# Mutations in a minibinder designed against a tetratricopeptide repeat protein

The target is a tetratricopeptide TPR_2 repeat protein from Nostocales.

Target sequence: MIKYEQGDKETAIKQWQKAMKIDNKSAEPILALAVALYTKGEQQQAYQLAETALKLDKNFADTNFLKKNLWGDKIIADTQKLLSTPKMKTLLSQLR

Starting binder sequence: SRRDALLRKAYPVIAQIMMDLAKEEIEKKEKSKKDYSKDIKKLEKLLKELEKLKKMLENGEGSVDDIIDKLIKVWDEIDPIIN

Every structure and effect on binding described here is a computed estimate, and none has been measured.

Round 1. The mutation D to E at position 69 is predicted to be neutral for binding. In the binder's third helix, D69 forms a salt bridge with target K25. The longer glutamate keeps the charge but makes no stable contact, which suggests that the bridge contributes little. The starting design remains the parent sequence.

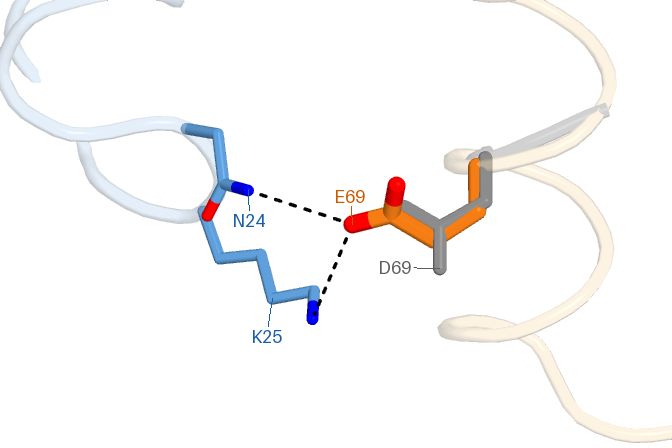
D to E at binder position 69 beside target N24 and K25, with the old side chain gray, the new one orange and target residues blue. Only one of the repeated predictions is pictured each time, with dashes for its possible hydrogen bonds; the text follows the consensus of the predictions, so the two can differ.

Round 2. Tested in silico, D to T at position 69 appears to make no real difference. The short, uncharged threonine gives up the bridge to target K25, and binder W75 loses its hydrogen bond to target Q17. Neither seems essential, and the parent sequence stands.

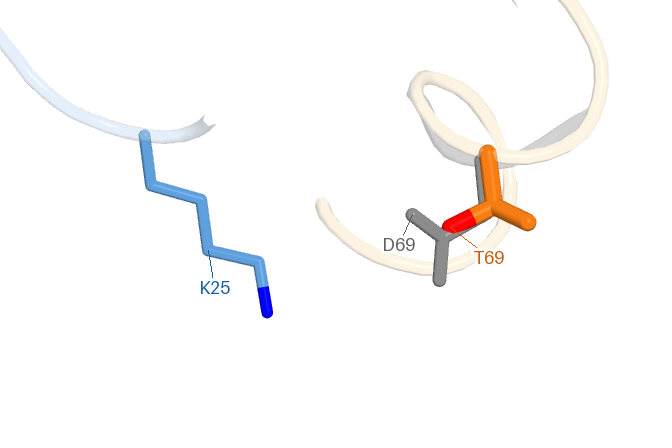
D to T at binder position 69, with target K25.

Round 3. With D to E at position 79, the binder is expected to bind much as the parent sequence does. D79, in the third helix, pairs with target K14 but also lies near the like-charged target E10. Glutamate engages neither, so the loss of an attraction and a repulsion may cancel. The mutation is not retained.

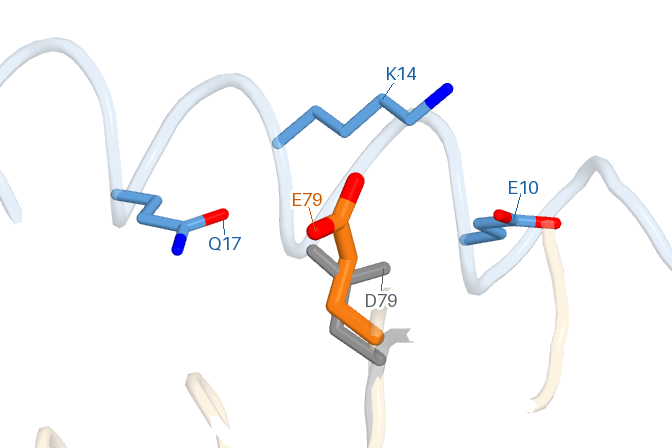
D to E at binder position 79, with target E10, K14 and Q17.

Round 4. The mutation L to D at position 6 is predicted to weaken binding. From the first helix, L6 rests against target T52, K55 and L56. Aspartate still reaches K55 and L56 but loses T52, and its short, charged side chain is probably a poor partner for this partly nonpolar surface. Leucine is kept.

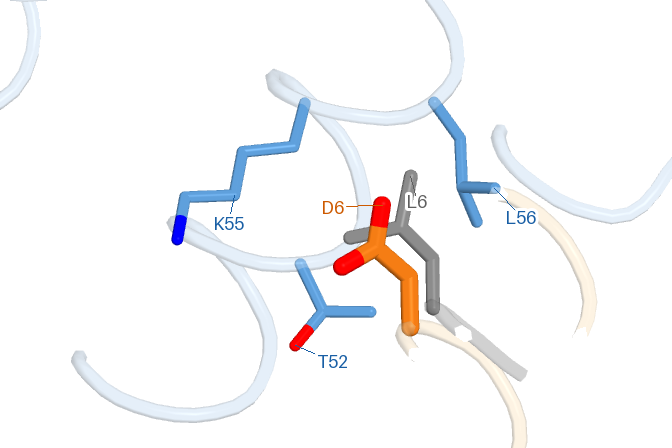
L to D at binder position 6, with target T52, K55 and L56.

Round 5. In the computed comparison, R to K at position 2 leaves binding about level. R2, at the start of the first helix, donates a hydrogen bond to the backbone of target K55, whereas lysine only grazes that residue. The bond appears dispensable, and the parent sequence is unchanged.

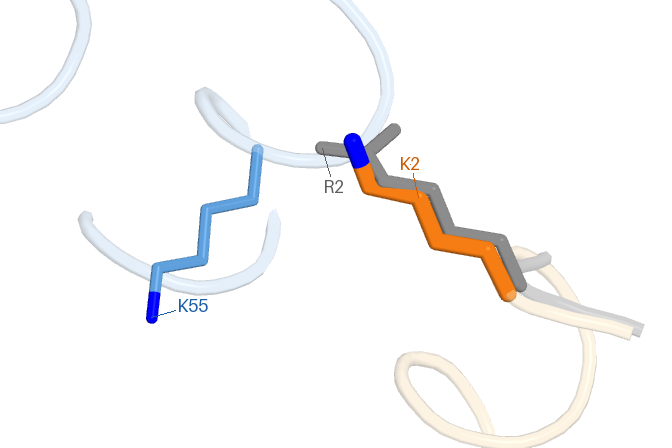
R to K at binder position 2, with target K55.

Round 6. Carrying D to E at position 76, the binder is predicted to match the parent sequence. Both acidic side chains only brush target Q17 from the third helix, so the extra methylene finds no new interaction. Aspartate stays.

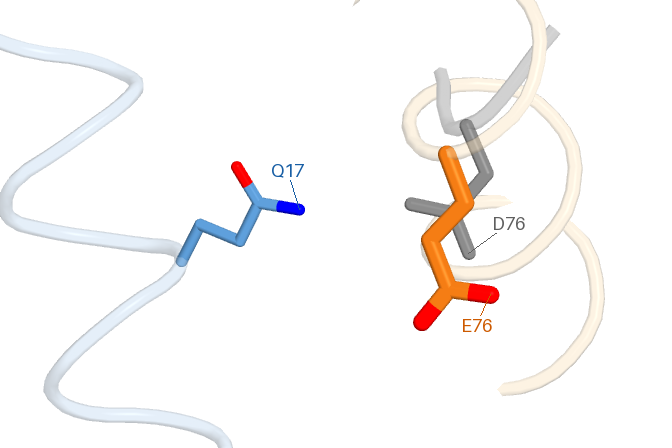
D to E at binder position 76, with target Q17.

Round 7. The mutation E to D at position 24 counts as neutral for predicted binding. E24, in the first helix, lies against target Q6, and the shorter aspartate has no lasting contact with the target. The contact with Q6 seems to be worth little, and the mutation is set aside.

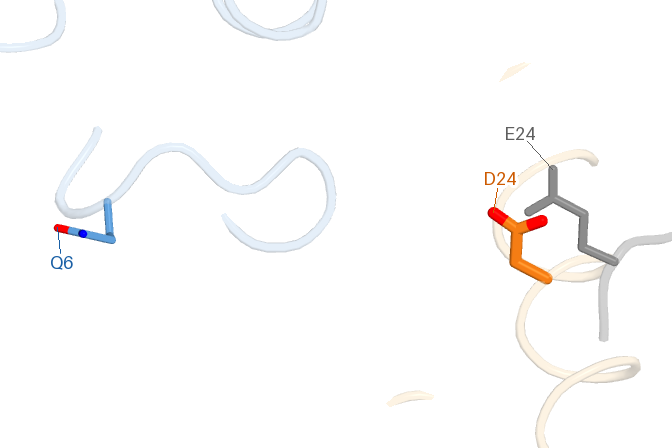
E to D at binder position 24, with target Q6.

Round 8. Modelled in the complex, L to K at position 6 appears to weaken binding greatly. Where leucine meets target T52, K55 and L56, the lysine variant yields no reliable binding arrangement, so its contacts cannot be read. A plausible cause is that it both disrupts nonpolar packing and places a positive charge beside target K55. It is discarded.

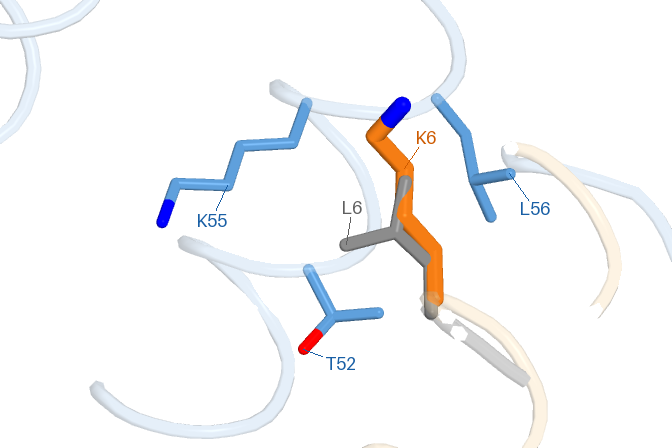
L to K at binder position 6, with target T52, K55 and L56.

Round 9. With M to N at position 18, the binder is expected to be far weaker than the parent sequence. M18, in the first helix, lies against target I13 and W16, while asparagine only skims target Q17, and the binder shifts. Binder L6 loses target T52, binder A10 loses target I30, and binder Y11 trades its hydrogen bond to target W16 for one to the backbone of target N24. Binder V13 and I14 gain target Q48 and M20, respectively, evidently without compensating. A polar side chain of low helix propensity may be unable to support this nonpolar region. Methionine is kept.

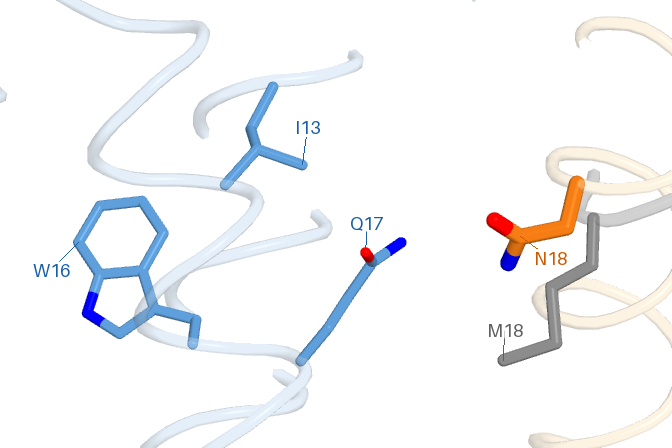
M to N at binder position 18, with target I13, W16 and Q17.

Round 10. The mutation V to I at position 13 is predicted to strengthen binding. In the first helix, V13 contacts target Q45 and L49, and isoleucine preserves both while extending to target Q48. Its additional carbon probably fills space against the target helix without altering the branched, hydrophobic character of the position. This variant becomes the parent sequence.

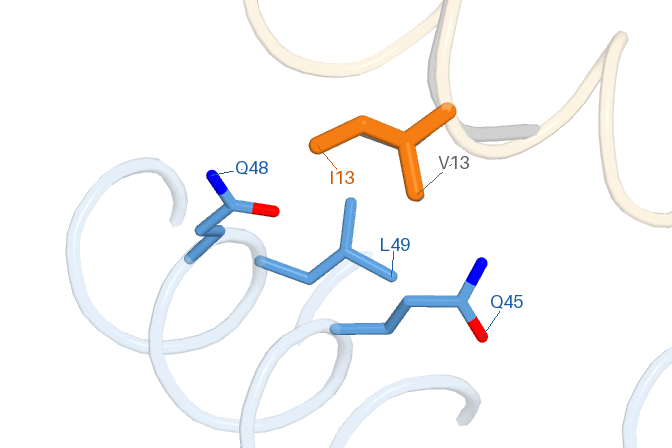
V to I at binder position 13, with target Q45, Q48 and L49.

Round 11. Evaluated in silico, L to F at position 6 appears to lower affinity. Phenylalanine keeps target K55 and L56 but, like aspartate, loses target T52. A hydrogen bond from binder R3 to the backbone of target K25, absent in the current parent, does not offset the change. Hydrophobicity alone therefore seems insufficient, and leucine's shape probably matters too. The mutation is dropped.

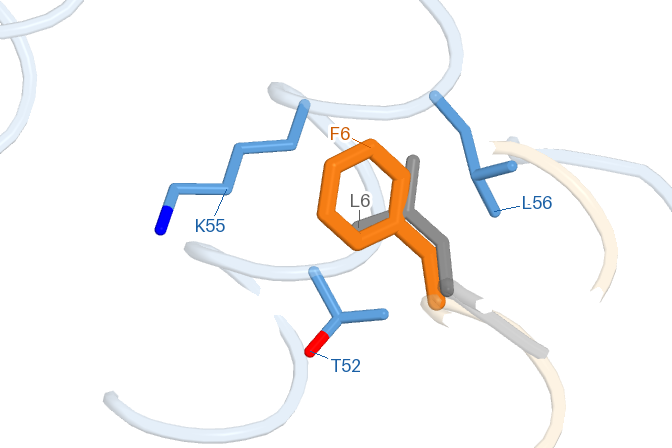
L to F at binder position 6, with target T52, K55 and L56.

Round 12. Carrying M to I at position 18, the binder is predicted to bind about as well as the parent sequence, which is retained. Isoleucine holds no consistent contact with the target, giving up methionine's packing against target I13 and W16. The loss of that packing alone thus cannot explain the asparagine result, and the position may chiefly need to stay nonpolar.

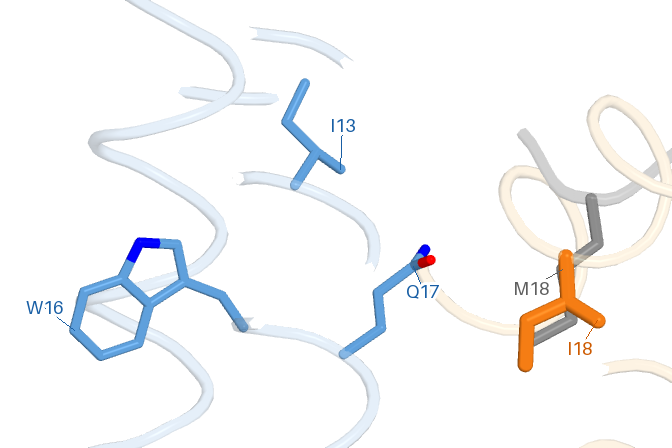
M to I at binder position 18, with target I13, W16 and Q17.

Round 13. The mutation Y to L at position 11 is predicted to leave affinity about the same. Y11, in the first helix, hydrogen bonds to target W16 and lies against both W16 and target I30; leucine keeps only the packing with W16. Elsewhere, binder I17 gains target L33 and binder I68 gains target W16 and M20, while binder L6, A10 and L21 lose target T52, I30 and K9, respectively. These changes may roughly balance, and tyrosine stays.

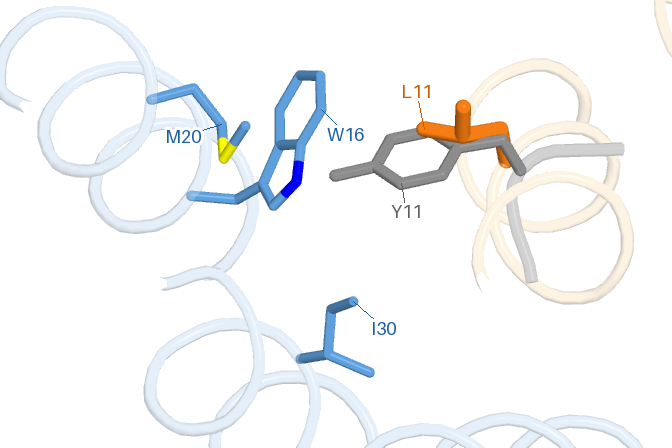
Y to L at binder position 11, with target W16, M20 and I30.

Round 14. By computation, D to H at position 69 brings neither gain nor loss. Histidine, like glutamate and threonine, gives up the salt bridge to target K25 and settles on no other partner. The position appears tolerant of varied chemistry, and the parent sequence stands.

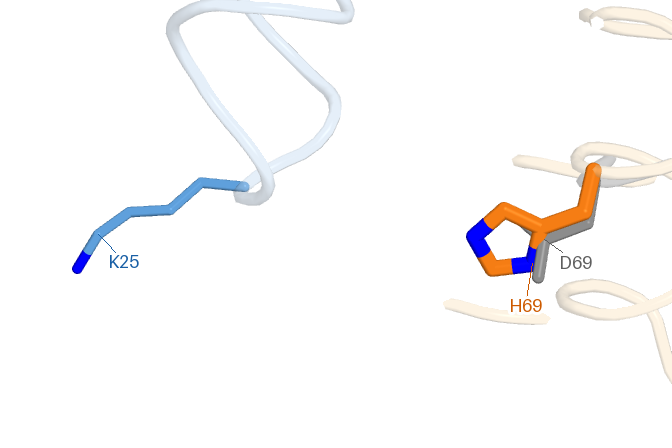
D to H at binder position 69, with target K25.

Round 15. With A to Q at position 10, the binder is expected to bind far more weakly than the parent sequence. A10, in the first helix, sits against target I30 and T52. The glutamine variant has no dependable modelled placement on the target, so the cause is uncertain, but a space suited to a methyl group probably cannot admit a long, polar side chain. Alanine is kept.

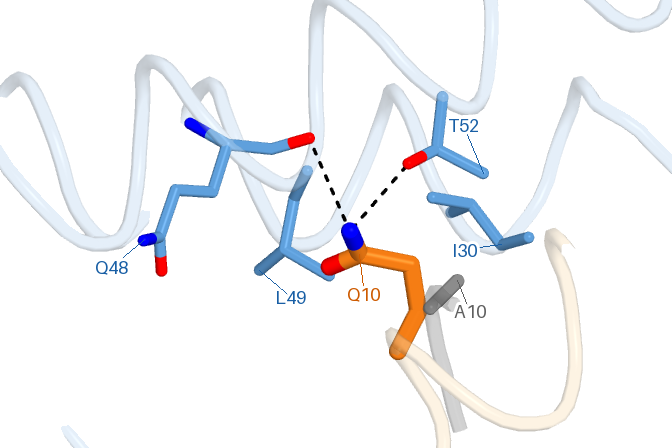
A to Q at binder position 10, with target I30, Q48, L49 and T52.

Round 16. The mutation L to V at position 21 is predicted to improve binding. Both residues reach from the first helix to target K9 and E10, so the contacts do not explain the gain. The more compact valine may simply fit better against the aliphatic portions of these charged side chains. It joins binder I13 in the new parent sequence.

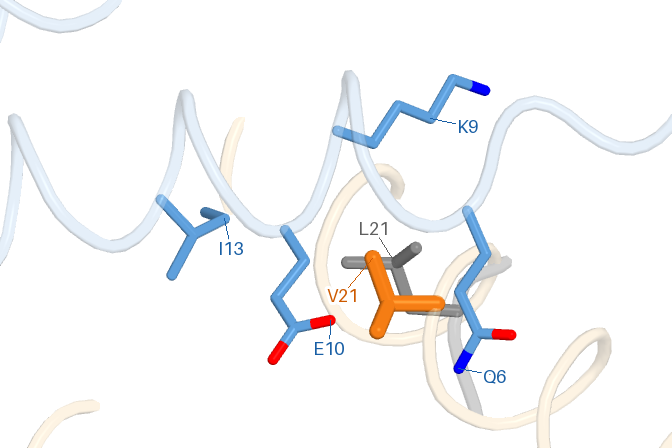
L to V at binder position 21, with target Q6, K9, E10 and I13.

Round 17. Modelled on this parent sequence, E to D at position 24 appears to have little effect. E24 now makes only glancing contact with target E5 and Q6, and aspartate sustains none. As in round 7, the position seems peripheral, and glutamate is kept.

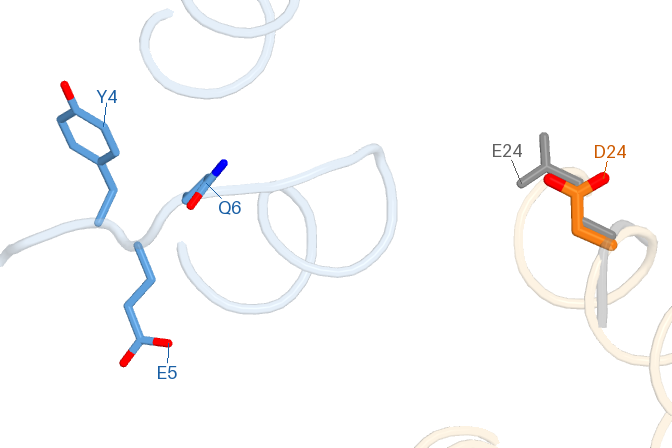
E to D at binder position 24, with target Y4, E5 and Q6.

The best design overall carries V to I at position 13 and L to V at position 21. It is predicted to bind far better than the starting design, and its interface is modelled with confidence.

Final binder sequence: SRRDALLRKAYPIIAQIMMDVAKEEIEKKEKSKKDYSKDIKKLEKLLKELEKLKKMLENGEGSVDDIIDKLIKVWDEIDPIIN

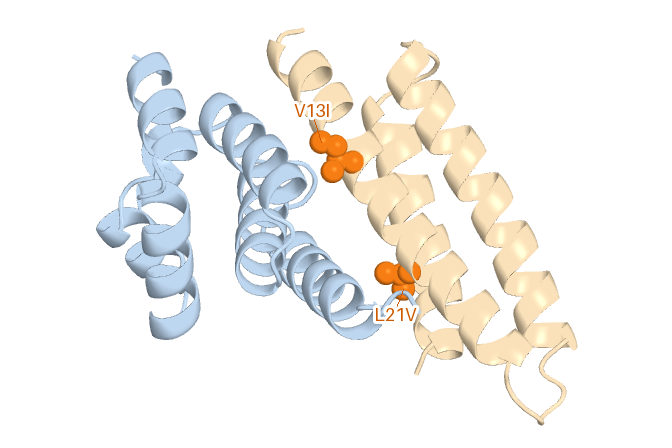
The whole final complex, with the target pale blue, the binder pale orange and the side chains that differ from the start as orange spheres.

The predictions favor a binder whose first helix presents a closely fitted, nonpolar face to this target. They favor leucine at position 6 against target T52, K55 and L56, a small alanine at position 10 against target I30 and T52, isoleucine at position 13 against target Q45, Q48 and L49, and valine at position 21 against target K9 and E10. Near target W16, position 11 accepts tyrosine or leucine, and position 18 accepts methionine or isoleucine. Binder I14 and I17, together with I68, I72 and W75 in the third helix, add further packing, and binder D20 pairs with target K9, although none of these positions is tested by mutation.

The polar positions 2, 24, 69, 76 and 79 tolerate the replacements tried, with no predicted gain. The predictions argue against a charge or an aromatic ring at position 6, a long polar side chain at position 10, and asparagine at position 18. What they favor instead is small adjustments of size among aliphatic side chains already at the interface.